# Mutations in a minibinder against RsfS

Target, ribosomal silencing factor RsfS from Bacteroidota: MIKNRNFENQLIVDAVVDSMKSKKAKNIVVMDFGRMRQMVCDYFVICQAANTPQAEAIADSIIYNLRHTPGLHPIGIEGRQNAEWILLDYGSVVVHVFQEKARQFYRIEDLWADAEFTHVAETD

Starting minibinder, 67 residues: MPSLAARILALSIARARSDNPEVYDAPNGWVVVHFRDTGKYYAIRTDDGEFVIEPDLDEDEVREVVR

Structure prediction before any mutation:
């Protein structure tokens, strides 16, 4: 039996990142909070969309793909109506799809700079 | 119970200020940020998938908002 926070979470994170890449998301960042006891989750996966249709497409792709592999549904979805900041809650992993202005305004990754960061290389 | 989005936004707003802030759950899905240096409050929640933010409240105002 595999019971490891990093193994299960890494599968989710990898699926999210792949879905983001498939929809040409920019500036994909994974934040690992594993040493921070005050955080509500273990990981953020953050990306940037150029506009509302792309933000919605990225979120939809993540939901669709995770439902099939590894078979997960989000516990909650927030911010989808205006799509400036879409949040997908998968429990231990929380996904953020931002448009540029919202990402710069809230500065989530700057404010949590003590997390462990992985910057995902963009694909062409 | 407040949504995860409301909690994350409240925590992020609290960290954005260098004030010794207090963050707590309030009724009706609100999360409250209290900035002790100014005595002001923010109340944050979500409603039907949208963020609702009430900024720069005083104590009486936040009490009414979260009622």
């Amino acid at each position: 039996m595999i019971k490891n926070r990093n193994f299960e979470n890494q599968l989710i994170v990898d699926a999210v990142v792949d879905s983001m890449k498939s929809k040409k998301a920019k500036n994909i960042v994974v934040m690992d909070f594993g040493r921070m006891r005050q955080m509500v989750c273990d990981y953020f996966v953050i990306c940037q969309a150029a506009n509302t249709p792309q933000a919605e497409a990225i979120a939809d792709s993540i939901i669709y793909n995770l439902r099939h592999t590894p078979g997960l549904h989000p516990i909650g979805i927030e911010g989808r109506q205006n799509a400036e900041w879409i949040l997908l809650d998968y429990g231990s992993v929380v996904v953020h799809v931002f448009q540029e202005k919202a990402r710069q305004f809230y500065r989530i990754e700057d404010l949590w700079a003590d997390a462990e960061f992985t910057h995902v290389a963009e694909t062409d | 119970m407040p949504s995860l989005a409301a909690r994350i936004l409240a925590l992020s707003i609290a960290r954005a200020r260098s004030d010794n802030p207090e963050v707590y759950d309030a009724p009706n899905g609100w999360v409250v940020v209290h900035f002790r240096d100014t005595g002001k409050y923010y109340a944050i929640r979500t409603d039907d998938g949208e963020f609702v933010i009430e900024p720069d409240l005083d104590e009486d105002e936040v009490r009414e908002v979260v009622r």

The site on RsfS spans a sheet and a neighbouring helical stretch. The target's strands supply F44, E78, W85, L87 and H96, with G79 to Q81 in an adjoining loop. The segment from F105 to W112 adds a mix of aromatic, aliphatic and charged side chains.

All structures and binding effects here are computed, and confirming them would take experiments. Each mutant is made from and compared with the parent sequence, meaning the best design so far. The first parent is the starting design, which has no reliable placement on the target.

## S12F, T46E and E50T

With S12F, T46E and E50T, the binder is predicted to bind less tightly. Its helix gains an aromatic ring, and a negative charge moves from its fourth strand to its third. Neither design docks convincingly, so contacts cannot explain the decline.

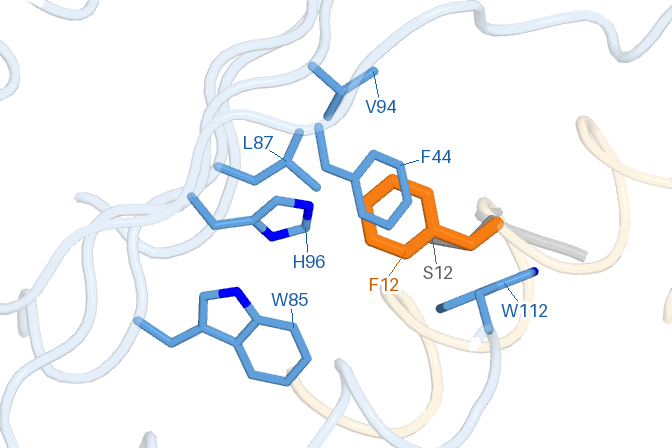
S12F near target F44, W85 and H96, with the old side chain gray, the new one orange and target residues blue. In every panel, a dashed line is a polar contact in that particular model; a bond that most other predictions lack is treated as absent in the text.

## S12Q and E50A

For S12Q and E50A, the computed consequence is that binding worsens. Glutamine puts a longer polar group on the binder's helix, while alanine removes a strand's carboxylate. The mutant's position on RsfS is uncertain, and the two effects cannot be separated.

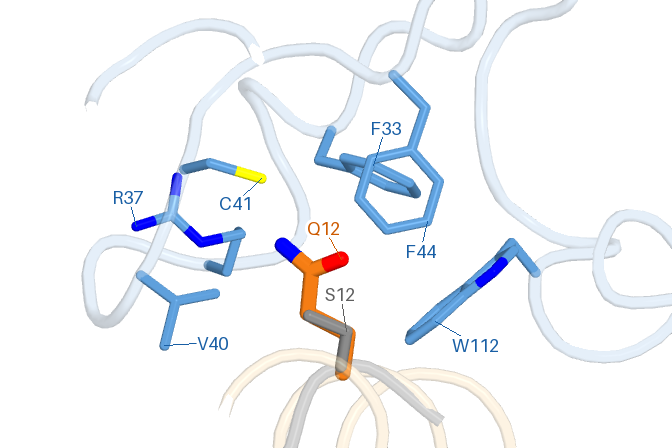
S12Q with target V40, C41, F44 and W112.

## S12D and E50I

Due to S12D and E50I, the modelled interaction is undermined. The binder gains an acid within its helix and trades another for a branched hydrophobic residue on the fourth strand. Aspartate generally suits the middle of a helix poorly, which may contribute, but there are no dependable contacts to inspect.

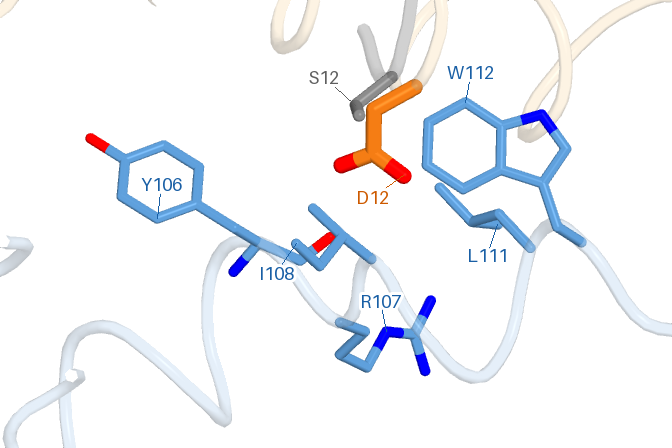
S12D with target Y106, I108, L111 and W112.

## S3R, A5Y and S12Y

Placing S3R, A5Y and S12Y in the binder weakens predicted binding. Three small residues in and just before the helix become large ones. The extra surface produces no well-defined complex, and the cause of the loss remains open.

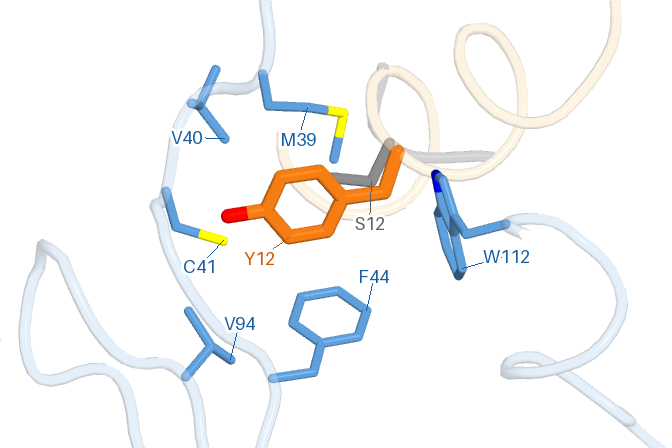
S12Y with target V40, F44, V94 and W112.

## I8M, L11E and T46F

Relative to the parent sequence, I8M, L11E and T46F make the computed interaction weaker. The binder's helix exchanges two branched hydrophobic residues for a flexible one and a charged one, and its third strand gains a ring. Docking is too uncertain to trace the result to any of them.

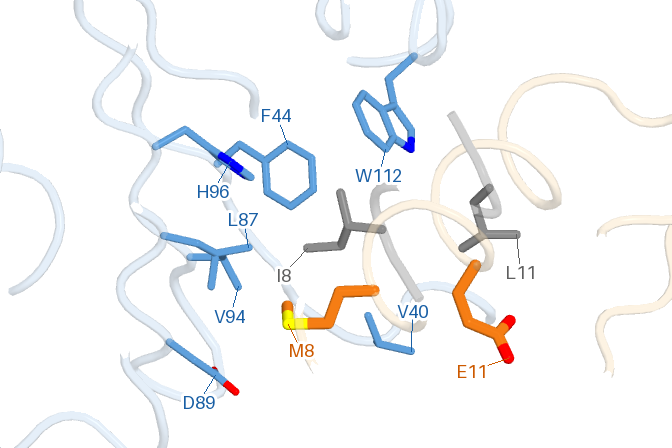
I8M and L11E with target F44, L87, H96 and W112.

## L9F, L11I and D48P

With L9F, L11I and D48P, the binder is expected to hold the target less tightly. The helix mutations change shape while staying hydrophobic, and proline restricts a binder loop. Again no trustworthy interface emerges, and the starting design remains the parent.

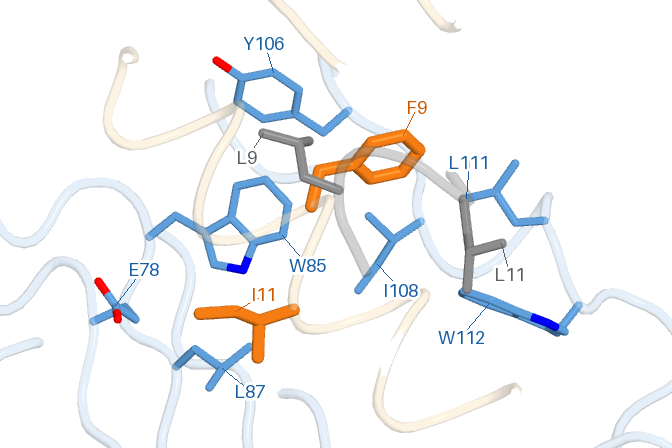
L9F and L11I with target W85, Y106, L111 and W112.

## R15Q, R17L and F51W

For R15Q, R17L and F51W, the prediction is that binding improves. The binder now has a well-defined placement. Its Q15 hydrogen bonds to the backbone of target Y106 and R107 and rests against R107 and L111, while its own backbone also bonds to R107. Binder W51 lies against target E78, G79, W85 and L87, whereas L17 only grazes target F105.

An amide suits exposed backbone groups, and a broad indole can cover part of a sheet, so Q15 and W51 plausibly act as anchors. Their separate shares are unknown, and all three mutations are carried forward.

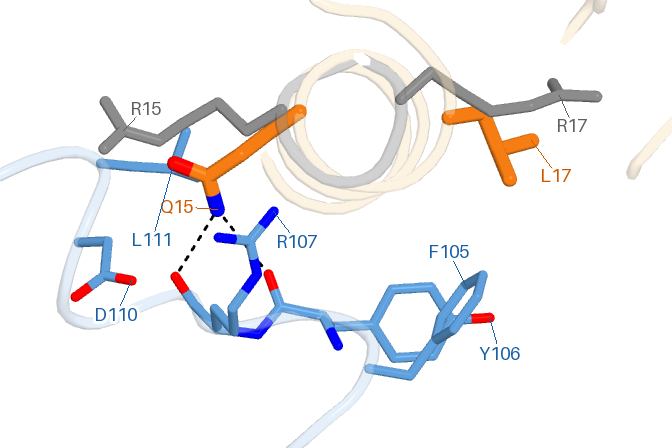
R15Q and R17L with target F105, Y106, R107 and L111.

## I8W

Due to I8W, the predicted interaction is severely undermined. In the parent, binder I8 sits against target F44, W85 and H96. With tryptophan there, the binder loses its defined placement, which suggests that the space among these rings takes a compact aliphatic group but cannot accommodate an indole.

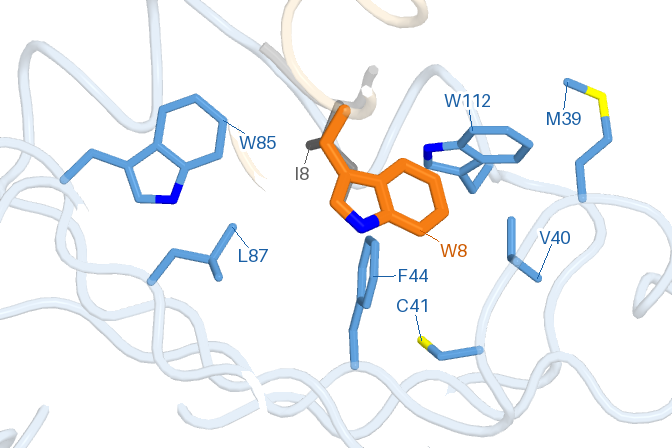
I8W with target F44, W85, L87 and W112.

## L9Y, L11E and T46I

Introducing L9Y, L11E and T46I into the binder greatly weakens modelled binding. In the parent, L9 contacts target Y106, L11 meets target L111 and W112, and T46 leans on target E78. The mutant no longer docks reliably. A charge facing the hydrophobic L111 and W112 is a plausible cause, although both mutants containing L11E also carry other changes.

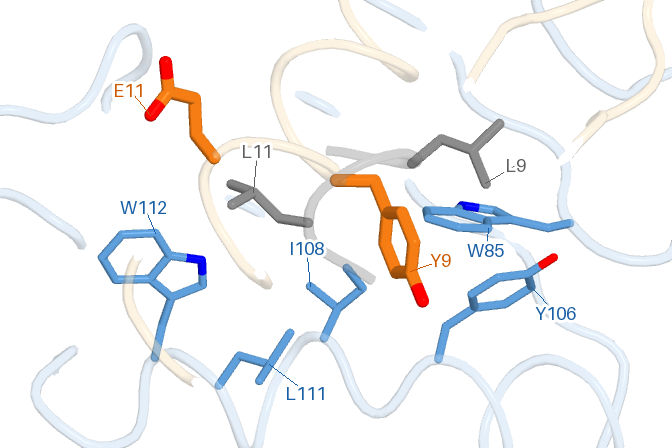
L9Y and L11E with target W85, Y106, L111 and W112.

## S12A

Relative to the parent sequence, S12A makes the predicted interaction much stronger. Serine and alanine at this helix position both sit against target Y106. Elsewhere, binder E50 gains a hydrogen bond to the backbone of target Q81.

Alanine probably helps by avoiding the burial of an unpaired hydroxyl beside an aromatic ring, and by favoring the helix. S12A joins the parent sequence.

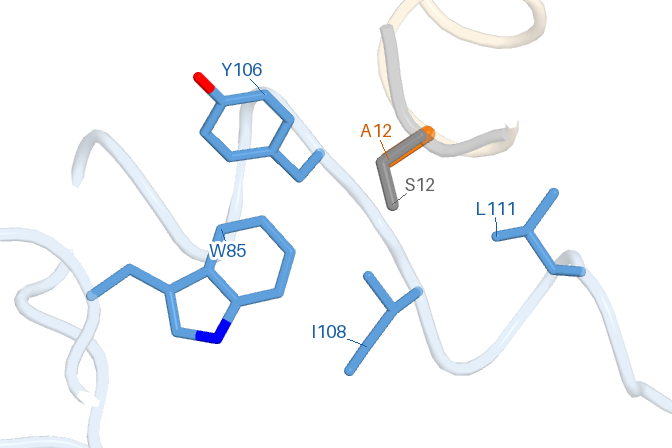
S12A with target W85, Y106, I108 and L111.

## Q15D and E50Q

With Q15D and E50Q, the binder is predicted to bind far less tightly. Binder D15 still touches target L111 but lacks glutamine's hydrogen bonds to Y106 and R107, and binder L11 loses its contact with L111. Binder Q50 hydrogen bonds to target Q81, but the packing of E50 against G79 and Q81 is gone, as are its bonds to E78 and the Q81 backbone.

Aspartate is shorter than glutamine and has no side-chain donor, which may explain the losses around the helix. Either mutation could account for the overall drop.

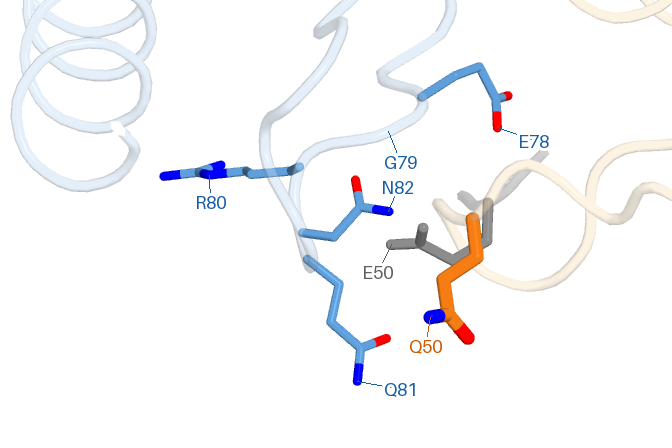
E50Q with target E78, G79, R80 and Q81.

## A12G

For A12G, the computed consequence is that binding worsens sharply. The contact with target Y106 disappears, and glycine only brushes target L111 and W112. The binder shifts: its A5 leaves target E78 and L87, its I8 leaves target W85, and its L4 takes up contacts with E78, L87 and D89.

The alanine methyl seems to help seat the helix, and glycine's flexibility may add to the cost.

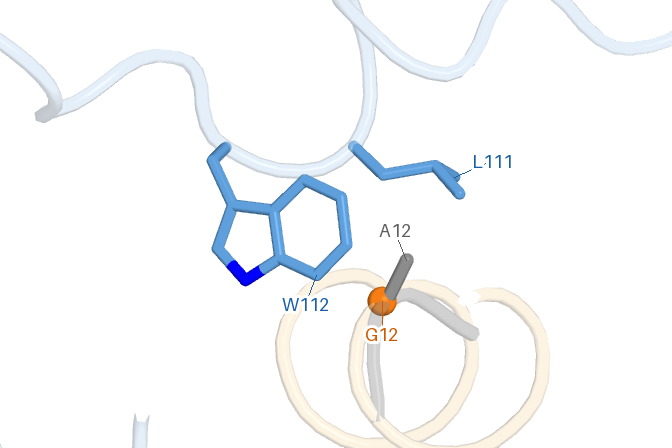
A12G with target L111 and W112.

## I8W, L9N and A16Y

Due to I8W, L9N and A16Y, the modelled interaction is badly undermined. The parent's I8 meets target F44, W85 and H96, its L9 meets W85 and Y106, and its A16 meets F105. The mutant has no settled placement. I8W is highly damaging alone, so little can be learned here about polarity at binder position 9 or bulk at 16.

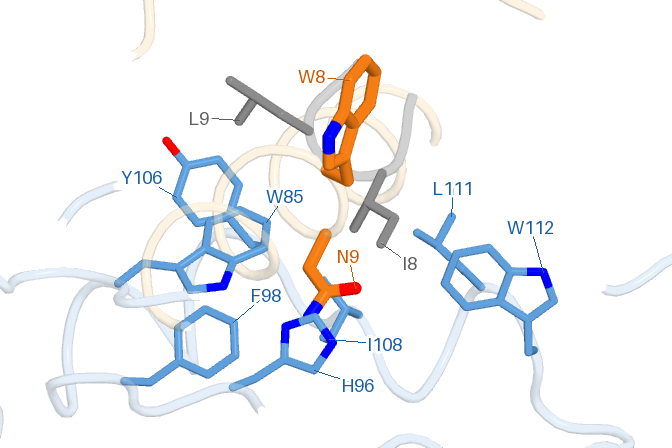
I8W and L9N with target W85, H96, F98 and Y106.

## I13Q

The helix mutation I13Q in the binder greatly weakens predicted binding. Isoleucine makes only glancing contact with target Y106, whereas glutamine both lies against it and hydrogen bonds to it. These contacts do not explain the loss. The amide may cost more to strip of water than its bond repays, or isoleucine may support the binder's own fold.

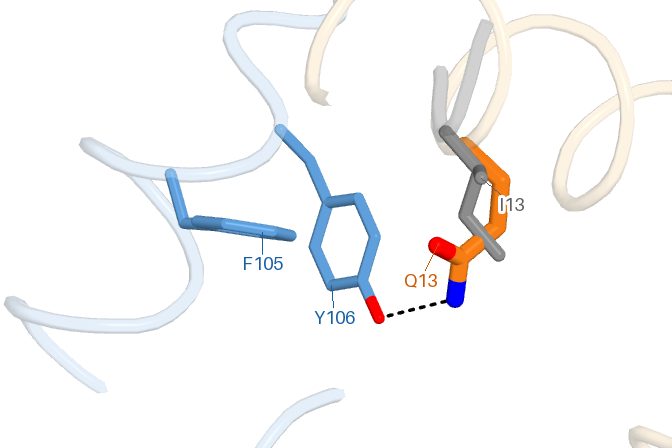
I13Q with target F105 and Y106.

## T46Q and W51Y

Relative to the parent sequence, T46Q and W51Y make the computed interaction much weaker. In the parent, T46 touches target E78, while W51 covers target E78, G79, W85 and L87 and hydrogen bonds to the W85 backbone. The mutant cannot be placed with confidence. Tyrosine's smaller ring and differently positioned donor may be a poor substitute for the indole, though T46Q could also contribute.

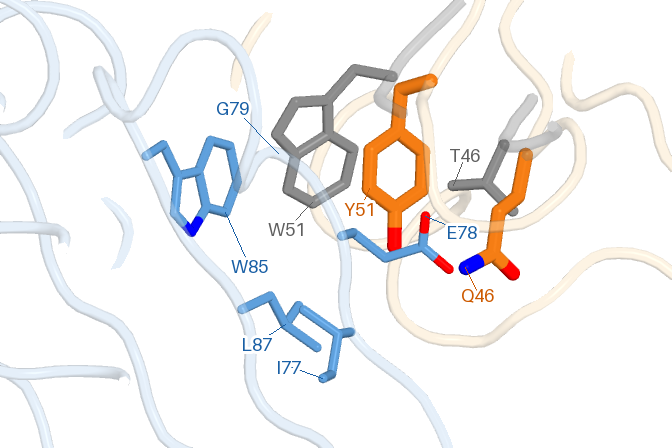
W51Y and T46Q with target E78, G79, W85 and L87.

## Q15A

With Q15A, the binder is expected to bind much less tightly. The hydrogen bonds to target Y106 and R107 vanish, leaving only a faint contact with L111. Binder L11 also loses its hold on L111, as in the mutant containing Q15D. This single mutation supports the idea that glutamine's reach and amide fasten this end of the helix to the target backbone.

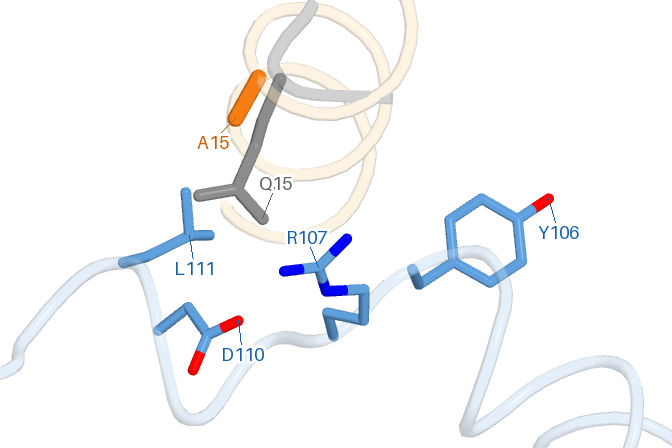
Q15A with target Y106, R107, D110 and L111.

## L9F

For L9F, the prediction is that binding worsens. Phenylalanine keeps leucine's contacts with target W85 and Y106, and binder A12 now reaches W85. However, binder L17 loses touch with target F105, and binder E50 loses its bond to the target Q81 backbone. The larger ring may fit only at the expense of the interface's edges.

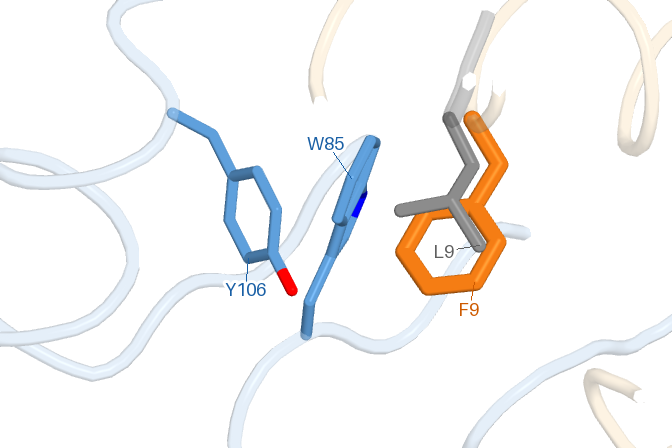
L9F with target W85 and Y106.

## V33I and I44V

Due to V33I and I44V, the predicted interaction is reinforced. These positions lie on the binder's second and third strands, and neither has a lasting target contact before or after. Binder I13, however, now rests more fully against target Y106. Adding a carbon on one strand and removing one from the next may adjust how the helix is supported, an indirect effect that can be assigned only to the pair. Both mutations are kept.

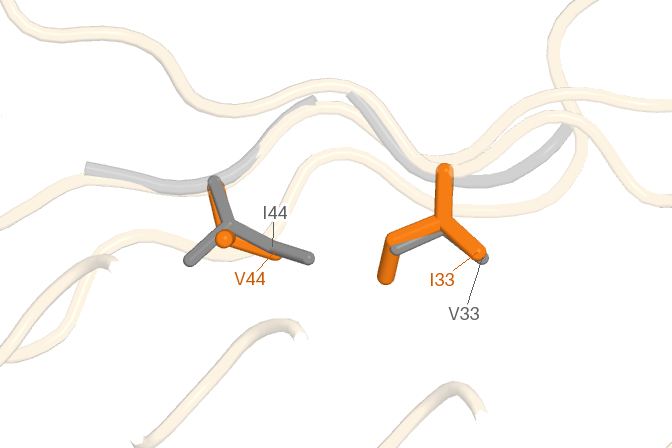
V33I and I44V, with no target residue near enough to be drawn.

## The resulting design

The best design overall carries S12A, R15Q, R17L, V33I, I44V and F51W. It is predicted to bind far better than the starting design, with a confidently modelled interface.

Final sequence: MPSLAARILALAIAQALSDNPEVYDAPNGWVVIHFRDTGKYYAVRTDDGEWVIEPDLDEDEVREVVR

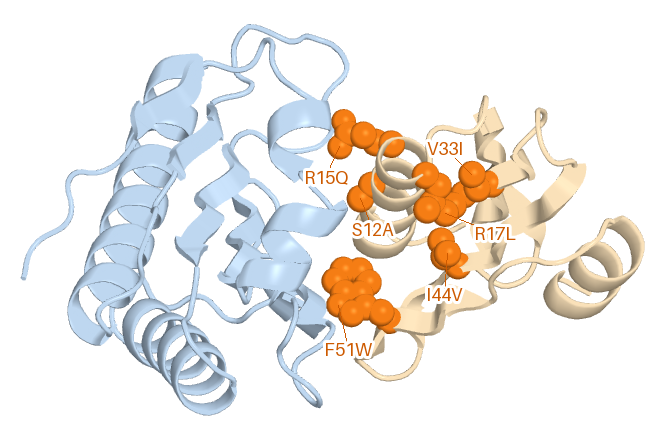
The whole final complex, with the target pale blue, the binder pale orange and side chains that differ from the start as orange spheres.

## What RsfS wants from a binder

The predictions favor a helix that presents modestly sized aliphatic side chains to the target's aromatic surface. Binder I8 fits against target F44, W85 and H96, L9 against W85 and Y106, L11 against L111 and W112, and I13 against Y106. Binder position 12, also facing Y106, favors alanine over both serine and glycine. Larger residues there appear only in combined mutants without a reliable placement, so the evidence against them is weaker.

Around this patch, the predictions favor hydrogen bonds to the target's backbone. Glutamine at binder position 15 reaches target Y106 and R107. On the sheet side, binder G49, E50 and W51 bond to target G79, Q81 and W85 respectively, with the tryptophan also providing broad packing, although none of these three is tested alone.

The changes to avoid in the binder, by these predictions, are tryptophan at 8, phenylalanine at 9, glycine at 12, glutamine at 13 and loss of the amide at 15. A charge at 11 and a smaller ring at 51 are also suspect. An added contact or hydrogen bond does not guarantee better computed binding, and conservative changes away from the interface can improve it.